The target is a DUF3718 domain-containing protein from Sphingomonadales. Its binding site combines a helical face with a neighbouring strand and loops, where arginines surround small patches of nonpolar surface.

Target sequence: MNQLIVASLALILTAGSAAAHPQAAKACDLTVNFGSYAMGIDRPTFTKVEQLLARDRGVARSDQQRWGREGEVTICVDTKRRADTTRLYSRIRALFPRKPRGPLTVETASGAKFQSPRSLPHG

Starting minibinder, 71 residues: ESELERAEREFERFQEEPRQMYERYEERQRQGGGSASEEDEEEYIRIMFAQSDRWYEYYQYLRRRQAEQQQ

Backbone model:
Amino acid sequence: MNQLIVASLALILTAGSAAAHPQAAKACDLTVNFGSYAMGIDRPTFTKVEQLLARDRGVARSDQQRWGREGEVTICVDTKRRADTTRLYSRIRALFPRKPRGPLTVETASGAKFQSPRSLPHG
Amino acid sequence: ESELERAEREFERFQEEPRQMYERYEERQRQGGGSASEEDEEEYIRIMFAQSDRWYEYYQYLRRRQAEQQQ
């Protein structure tokens, strides 16, 4: 007898456990986001970014947060110095391929941001 | 060449050149060969990306105008 009520229950899906509580947590110095065009993330680019971050002496901390069902992931990076953030932004942006397999974004807390365009139809 | 096509080409050029430089830099590091000054390369990459951003903003402007003409 409650078929009309069932539709209203489909909307409360979760205060996601992946959502960081705003508990004095510092915003990331650098954020790298790996999305999907429906075929999963750009795995080769993700691997290159992981390797870069693992080797870089300016990285103080690096954490990954999944947020989708196709492997979507955000990397949150804290750096030792502000200059490390600027340098890492440039190096990571240089890793983004011309035709990414999913949307890629790199952003700093200071407001520098680059989002890879989807394939351009001409040129 | 249309202005839209030019803006797209210049954006891609200034985005692609830093990528090629970085790939060459990583290859030199793996081989342990001679090194270029990292500070000079970082400055050049930063400049190239600044140009890429300017062309991309212009490209986006042109795309908006084209969409407005189509309603």
């Amino acid at each position: 007898m409650n078929q009309l009520i069932v539709a209203s229950l489909a909307l409360i899906l979760t205060a996601g456990s992946a959502a960081a509580h705003p508990q004095a947590a510092k915003a990331c110095d650098l954020t790298v986001n790996f999305g999907s065009y429906a075929m999963g993330i750009d795995r080769p680019t993700f691997t290159k970014v992981e390797q870069l971050l693992a080797r870089d002496r300016g990285v103080a901390r690096s954490d990954q947060q999944r947020w989708g069902r196709e492997g979507e992931v955000t990397i949150c990076v804290d750096t030792k110095r502000r200059a490390d953030t600027t340098r890492l932004y440039s190096r990571i942006r240089a890793l983004f391929p011309r035709k990414p397999r999913g949307p890629l974004t790199v952003e700093t807390a200071s407001g520098a941001k680059f989002q890879s365009p989807r394939s351009l139809p001409h040129g | 060449e249309s202005e839209l096509e030019r803006a797209e080409r210049e954006f891609e050029r200034f985005q692609e050149e830093p990528r090629q430089m970085y790939e060459r830099y990583e290859e030199r590091q793996r081989q342990g060969g001679g090194s270029a000054s990292e500070e000079d390369e970082e400055e050049y990459i930063r400049i190239m990306f600044a140009q890429s951003d300017r062309w991309y903003e212009y490209y986006q402007y042109l795309r908006r105008r084209q969409a407005e003409q189509q309603q």

Two binder helices met this site. The first lay along the target's A94, R98 and F114, while the second faced its R87, S90, R91 and R93. All structures and outcomes here were computed, and none was checked by experiment. Each candidate was built from, and compared with, the baseline, meaning the best design so far. Mutated residues always belong to the binder.

## Candidate 1: F11→Y, I47→R, Q51→E

F11, in the first helix, rested against the target's F114 and P117; I47 and Q51, in the second, had no consistent partners. The candidate far outperformed the start in silico and became the baseline. Y11 now lay against the target's R118, as did the binder's Y56. The binder's D53 gained a salt bridge to that arginine, and its E38 gained one to target R91. Better engagement of these arginines probably helped, though no single mutation can be credited.

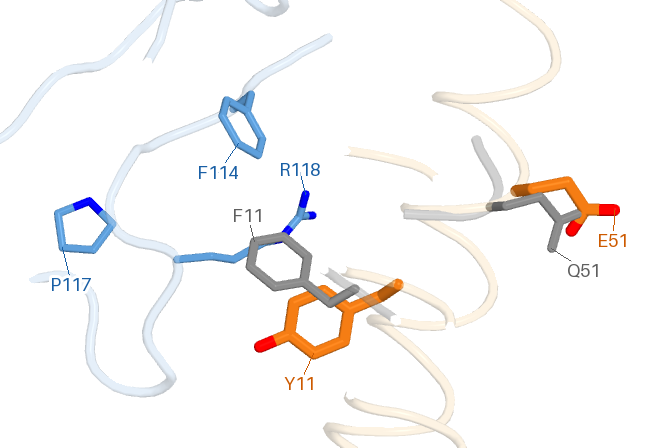
F11→Y and Q51→E with target F114, P117 and R118; old side chains are gray, new ones orange and target residues blue. Throughout, dashed lines are the polar contacts of just the one model drawn; the discussion ignores those that don't recur across predictions.

## Candidate 2: P18→A, F49→Y, E51→Q

F49, in the second helix, covered the target's S90, R93 and A94. P18 grazed that alanine, and E51 had no steady contact. These mutations were predicted to impair binding severely and were dropped. The model could not place the binder reliably. Burying a new hydroxyl at position 49 may have been costly, although removing a proline could also have reshaped the first helix.

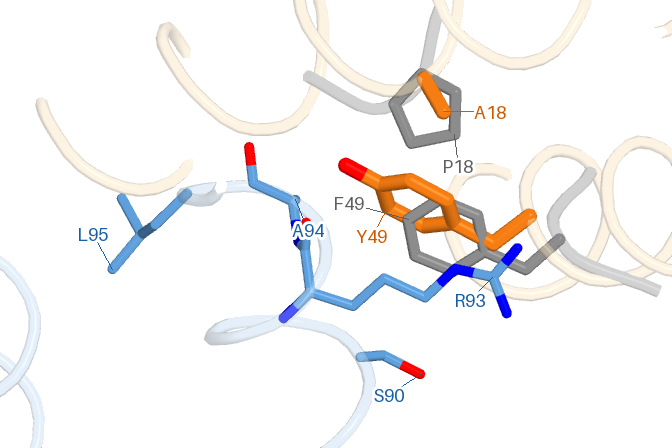
F49→Y and P18→A, overlaid on the baseline pose, with target S90, R93, A94 and L95.

## Candidate 3: R19→Q, Y22→D

On the first helix, R19 touched the target's A94 and P97, and Y22 its R91 and A94. By the model, this candidate was much less likely to bind, so the baseline stood. Its position was uncertain; aspartate may be poorly suited to the nonpolar surface around target A94.

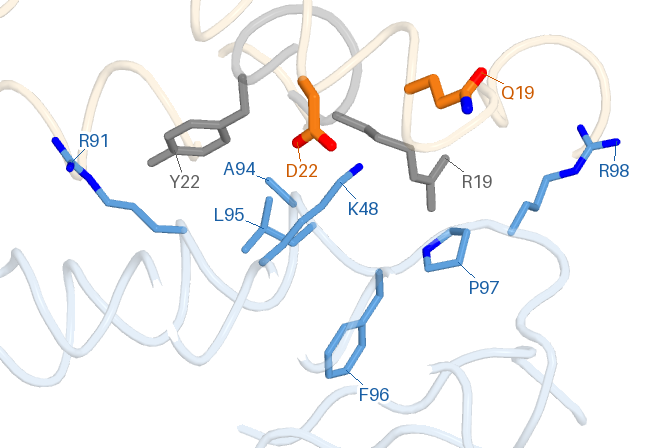
Y22→D and R19→Q, overlaid on the baseline pose, near target R91, A94 and P97.

## Candidate 4: R19→M, F49→W

R19 and F49 met the target's A94 from different helices, with F49 also covering its S90 and R93. The pair was predicted to destabilize the complex greatly and was discarded. No dependable arrangement emerged. Tryptophan's double ring may have been too large for the space phenylalanine filled.

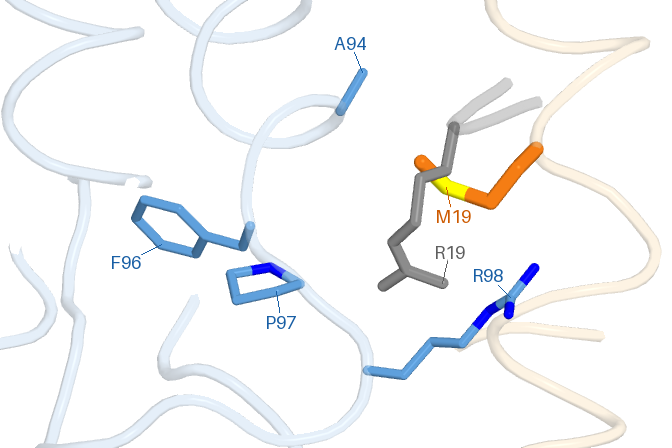
R19→M beside target A94, F96, P97 and R98.

## Candidate 5: D53→W, Q60→Y

In the second helix, D53 formed salt bridges with the target's R93 and R118, while Q60 brushed its S119. The candidate badly underperformed in silico and was not kept. Its contacts were unresolved, but a bulky, neutral ring cannot balance the charge of two arginines, which plausibly contributed.

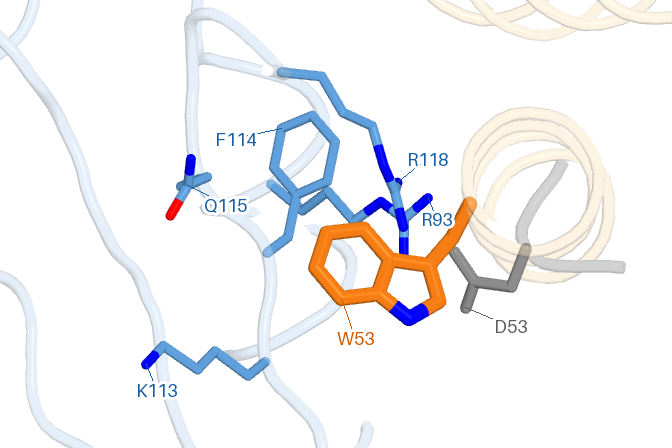
D53→W, overlaid on the baseline pose, near target R93, F114 and R118.

## Candidate 6: Y22→M, Y56→E

Y22 leaned on the target's R91 and A94. Y56 lay against target R118 and hydrogen-bonded to the backbone of target S119. Predicted binding was strongly impaired, leaving the baseline in place. M22 kept the old partners and added target L95. E56 paired with target R118, but the binder's D53 lost its own bridge there. The two acids may have competed, and new contacts with target L120 apparently did not compensate.

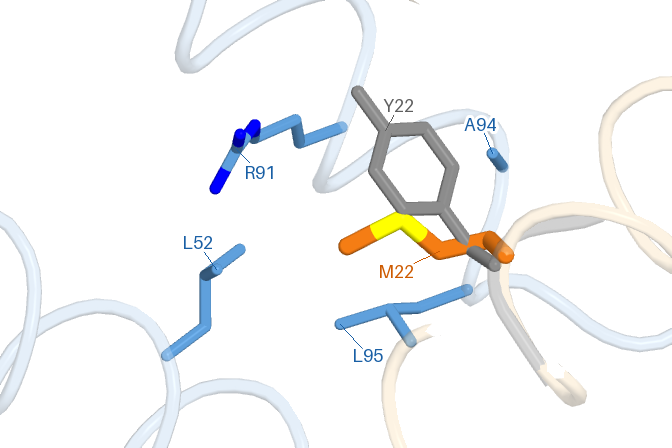
Y22→M with target L52, R91, A94 and L95, the old binder overlaid on the new pose.

## Candidate 7: Y22→D, Y56→D

The same tyrosines, Y22 at the target's R91 and A94 and Y56 at its R118 and S119, both became aspartate. The model rated the result far less likely to bind, and it was set aside. No clear binding mode appeared. Even beside arginines, short acids may not replace the broad surface of aromatic rings.

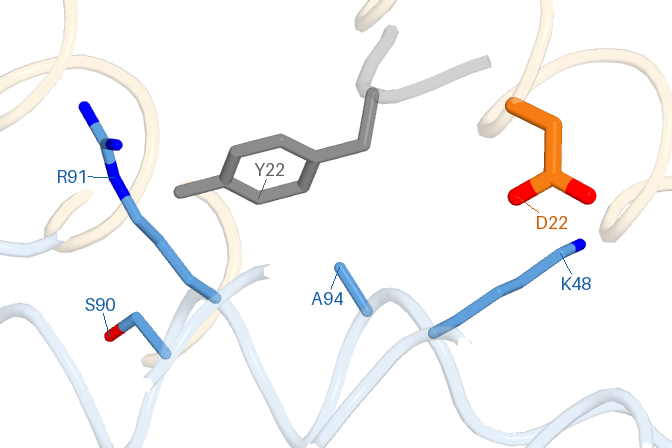
Y22→D, overlaid on the baseline pose, with target K48, S90, R91 and A94.

## Candidate 8: E26→F, Y56→T

E26, in the first helix, only just reached the target's L95; Y56 engaged its R118 and S119. A large predicted destabilization followed, and neither mutation was retained. The binder's placement was unreliable, but threonine may be too short to reproduce tyrosine's contacts.

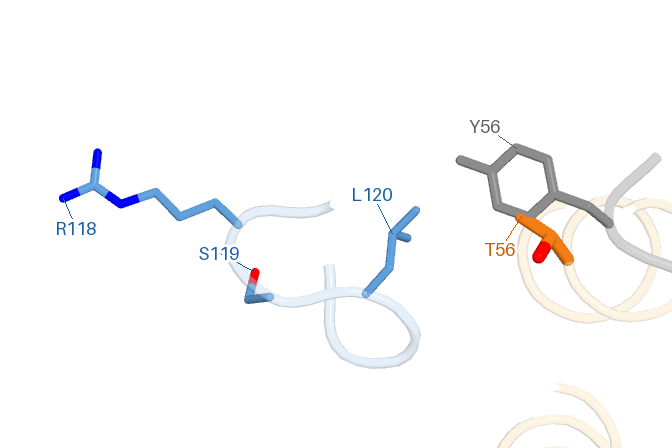
Y56→T beside target R118, S119 and L120.

## Candidate 9: Q15→E, R46→E, R63→E

Q15 hydrogen-bonded to the target's R93 and touched its F114. R46 skimmed target T86 and S90, and R63 target L120. This candidate underperformed by a wide margin in silico and was dropped. The binder adopted a different pose: E15 paired with target R93 and touched target Y89, E63 paired with target R81, and E46 had no steady partner. So much added negative charge may have favored another orientation; new salt bridges alone do not establish an improvement.

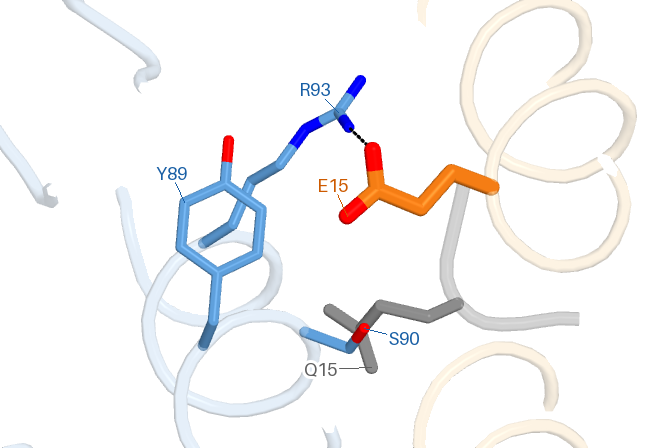
Q15→E with target Y89, S90 and R93, the old binder overlaid on the new pose.

## Candidate 10: Y22→G, S52→A

Y22 covered the target's R91 and A94, while S52 lightly touched its R93. By the model, the candidate was about as likely to bind as the baseline, which was retained. G22 only grazed target A94 and L95, A52 still brushed target R93, and the binder's E38 lost its bridge to target R91. Meanwhile, binder Y11, E26 and Q29 gained contacts with target L120, L95 and R55, respectively. These may have offset the missing ring, which was dispensable here.

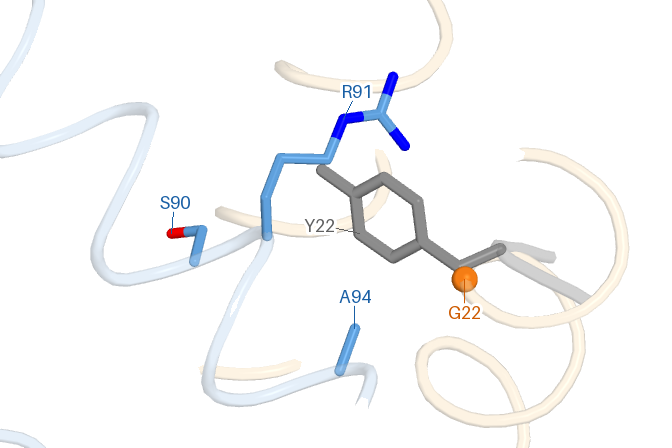
Y22→G beside target S90, R91 and A94.

## Candidate 11: Q15→A, Y56→D

Both original residues made hydrogen bonds, Q15 to the target's R93 and Y56 to its S119 backbone. The mutations were predicted to impair binding sharply and were rejected. The model found no convincing pose, perhaps because shortening both side chains removed hydrogen bonds and packing from both helices at once.

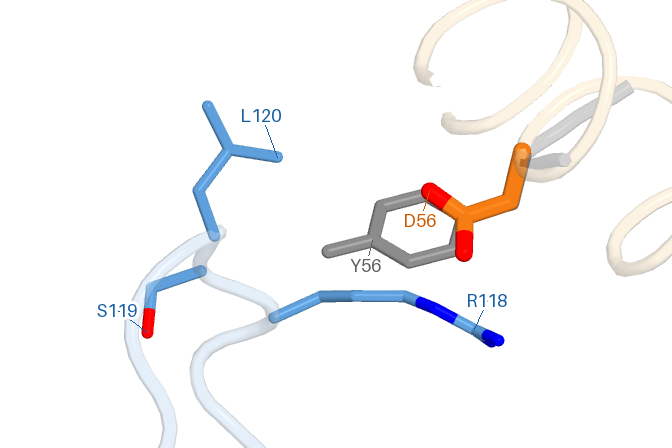
Y56→D, overlaid on the baseline pose, with target R118, S119 and L120.

## Candidate 12: E42→I, R46→L

Early in the second helix, E42 touched the target's R87 and formed a salt bridge with its R91; R46 grazed its T86 and S90. The complex was predicted to be greatly destabilized, so the baseline stayed. The new interface was unresolved, but losing an acid beside two arginines is a plausible cause.

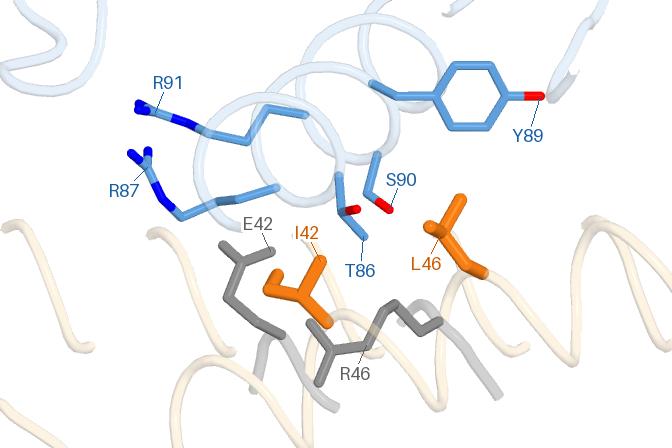
E42→I and R46→L near target T86, R87, S90 and R91.

## Candidate 13: F14→R, Y22→G, Q60→E

F14 had no regular target partner, Y22 met target R91 and A94, and Q60 brushed target S119. In silico, the trio underperformed heavily and was discarded. It could not be positioned with confidence. Since G22 had been tolerated earlier, suspicion falls on the other mutations or the combination, though the contacts offer no explanation.

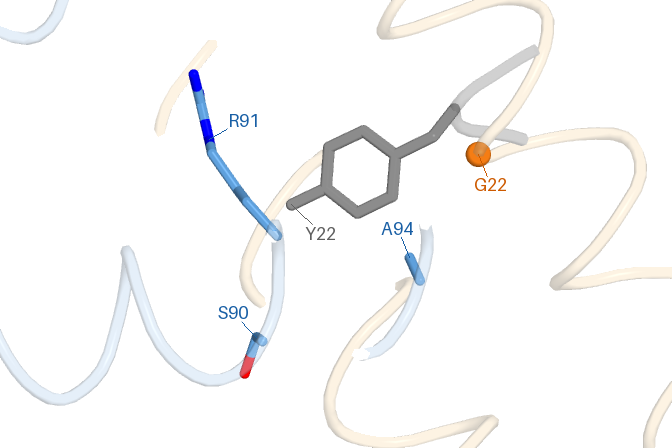
Y22→G, overlaid on the baseline pose, with target S90, R91 and A94.

## Candidate 14: Y25→S, E42→D

Y25, in the first helix, made no consistent contact; E42 lay against target R87 and paired with target R91. These mutations were predicted to improve binding, and both entered the baseline. D42 kept both partners, and S25 still had none. The binder's I45 gained contact with target S90, and its S52 hydrogen-bonded to target R118. The shorter acid may have let the helix settle more snugly, although its effect was not separated from that of S25.

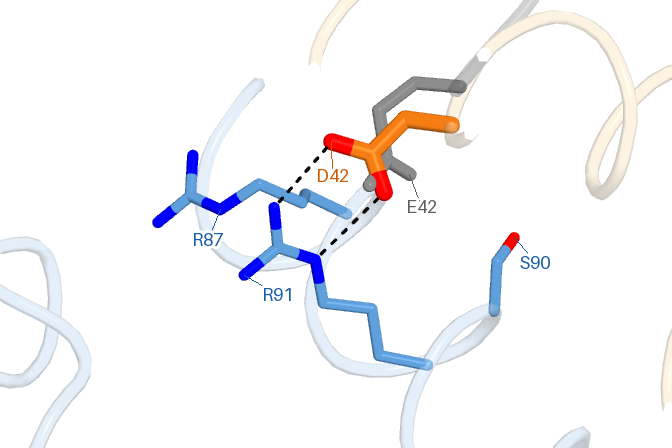
E42→D beside target R87, S90 and R91.

## Candidate 15: E26→Q, I45→L

In the updated baseline, E26 formed a salt bridge with the target's R55, and I45 touched its S90. The pair was predicted to stabilize the complex and was carried forward. L45 spread across target S90, R91 and A94, whereas Q26 had no steady partner and binder Y59 lost contact with target L120. Leucine branches farther from the backbone than isoleucine and may have fitted this face better, though Q26 could also have contributed.

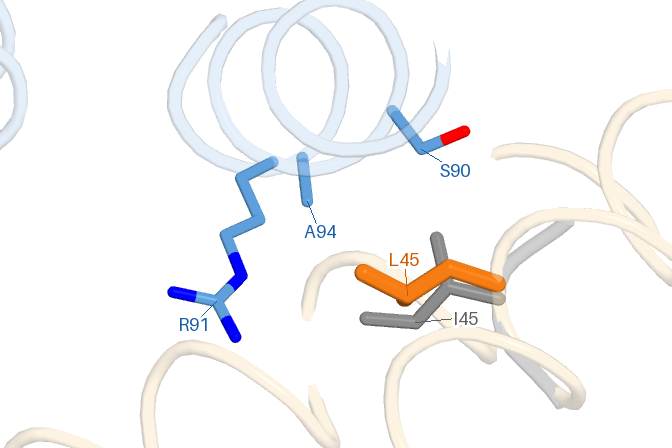
I45→L beside target S90, R91 and A94.

## Candidate 16: E12→D, R19→L

Along the first helix, E12 paired with the target's R98, and R19 rested on its A94. This candidate was much less likely to bind, by the model, and was not adopted. Yet D12 and L19 preserved those contacts, and binder E16 gained one with target R98. The contacts do not explain the decline.

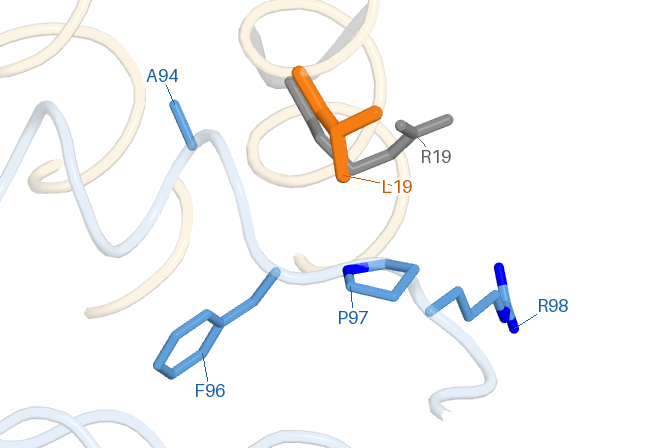
R19→L beside target A94, F96, P97 and R98.

## Candidate 17: Y11→F, Q15→F, Y22→T

Y11 touched the target's R118, Q15 its R93 and F114, and Y22 its R91, A94 and L95. Predicted binding was severely impaired, and the baseline held. In a shifted pose, F11 met target L120, F15 met target R98 and F114, and T22 retained target A94 and L95. The binder's S52 and D53 both lost their bonds to target R118, and its L45 left target A94. Removing polar groups from the first helix may thus have unsettled the second.

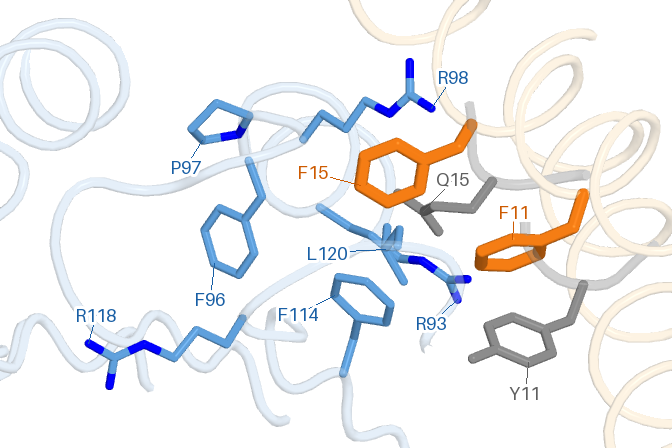
Q15→F and Y11→F near target R93, R98, F114, R118 and L120.

## Candidate 18: D42→L, Y56→M

D42 engaged the target's R87 and R91, while Y56 lay against its R118. The candidate greatly underperformed in silico and was dropped. No trustworthy pose resulted. As with isoleucine earlier, leucine at position 42 could not form the salt bridge, and losing the ring at 56 may have added to the cost.

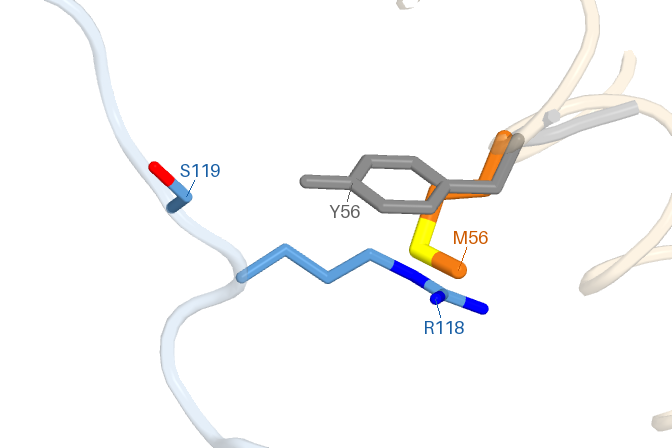
Y56→M, overlaid on the baseline pose, with target R118 and S119.

## Candidate 19: F49→R, D53→W

F49 covered the target's S90, R93 and A94, and D53 bridged its R93 and R118. The mutations were predicted to destabilize the complex strongly and were not kept. The binder's position was again uncertain. Adding a positive charge while removing a negative one probably made the surface facing target R93 repulsive.

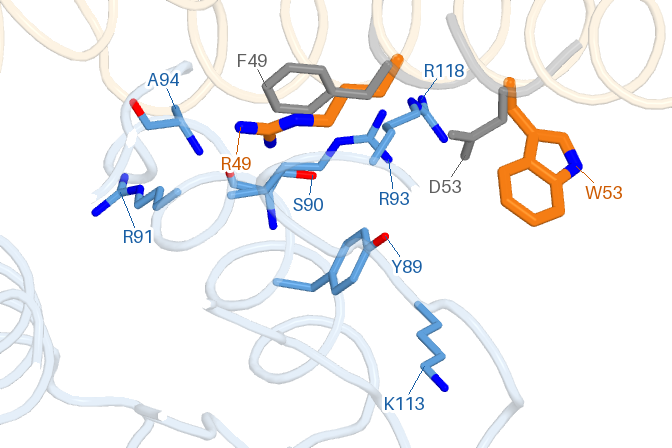
D53→W and F49→R, overlaid on the baseline pose, near target S90, R93, A94 and R118.

## What the predictions favor

Candidate 15 was the best design overall, far outperforming the start in silico with a confidently modelled interface. It carried F11→Y, Y25→S, E26→Q, E42→D, I45→L, I47→R and Q51→E.

Final sequence: ESELERAEREYERFQEEPRQMYERSQERQRQGGGSASEEDEDEYLRRMFAESDRWYEYYQYLRRRQAEQQQ

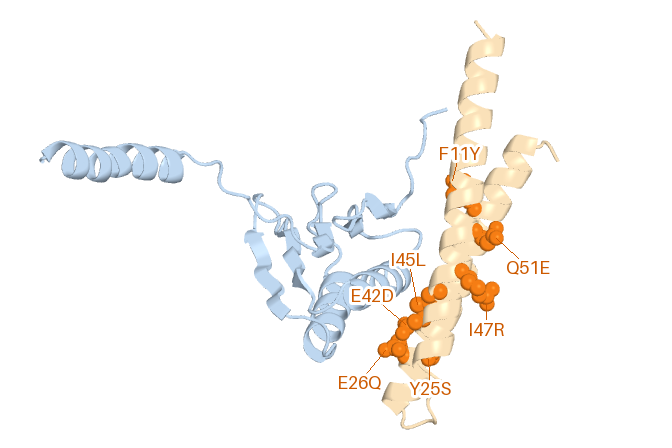
The final complex, with the target pale blue, the binder pale orange and side chains that differ from the start as orange spheres.

Because mutations came in groups, preferences at single positions remain inferences. On the binder's second helix, the predictions favor well-placed acids: D42 and E38 facing target R91, and D53 between target R93 and R118. Between them, they favor nonpolar L45 and F49 over target S90 and A94. Around target R118, they favor tyrosines at binder positions 11 and 56, with a hydrogen bond from binder S52. On the first helix, they favor keeping polar Q15 at target R93, acidic E12 at target R98 and the long R19 at target A94; position 22 tolerated glycine in one setting.

The predictions argue against replacing the acids at binder positions 42 and 53 with hydrophobic residues, enlarging or charging position 49, removing the ring at 56, or adding acids indiscriminately because the target is rich in arginine.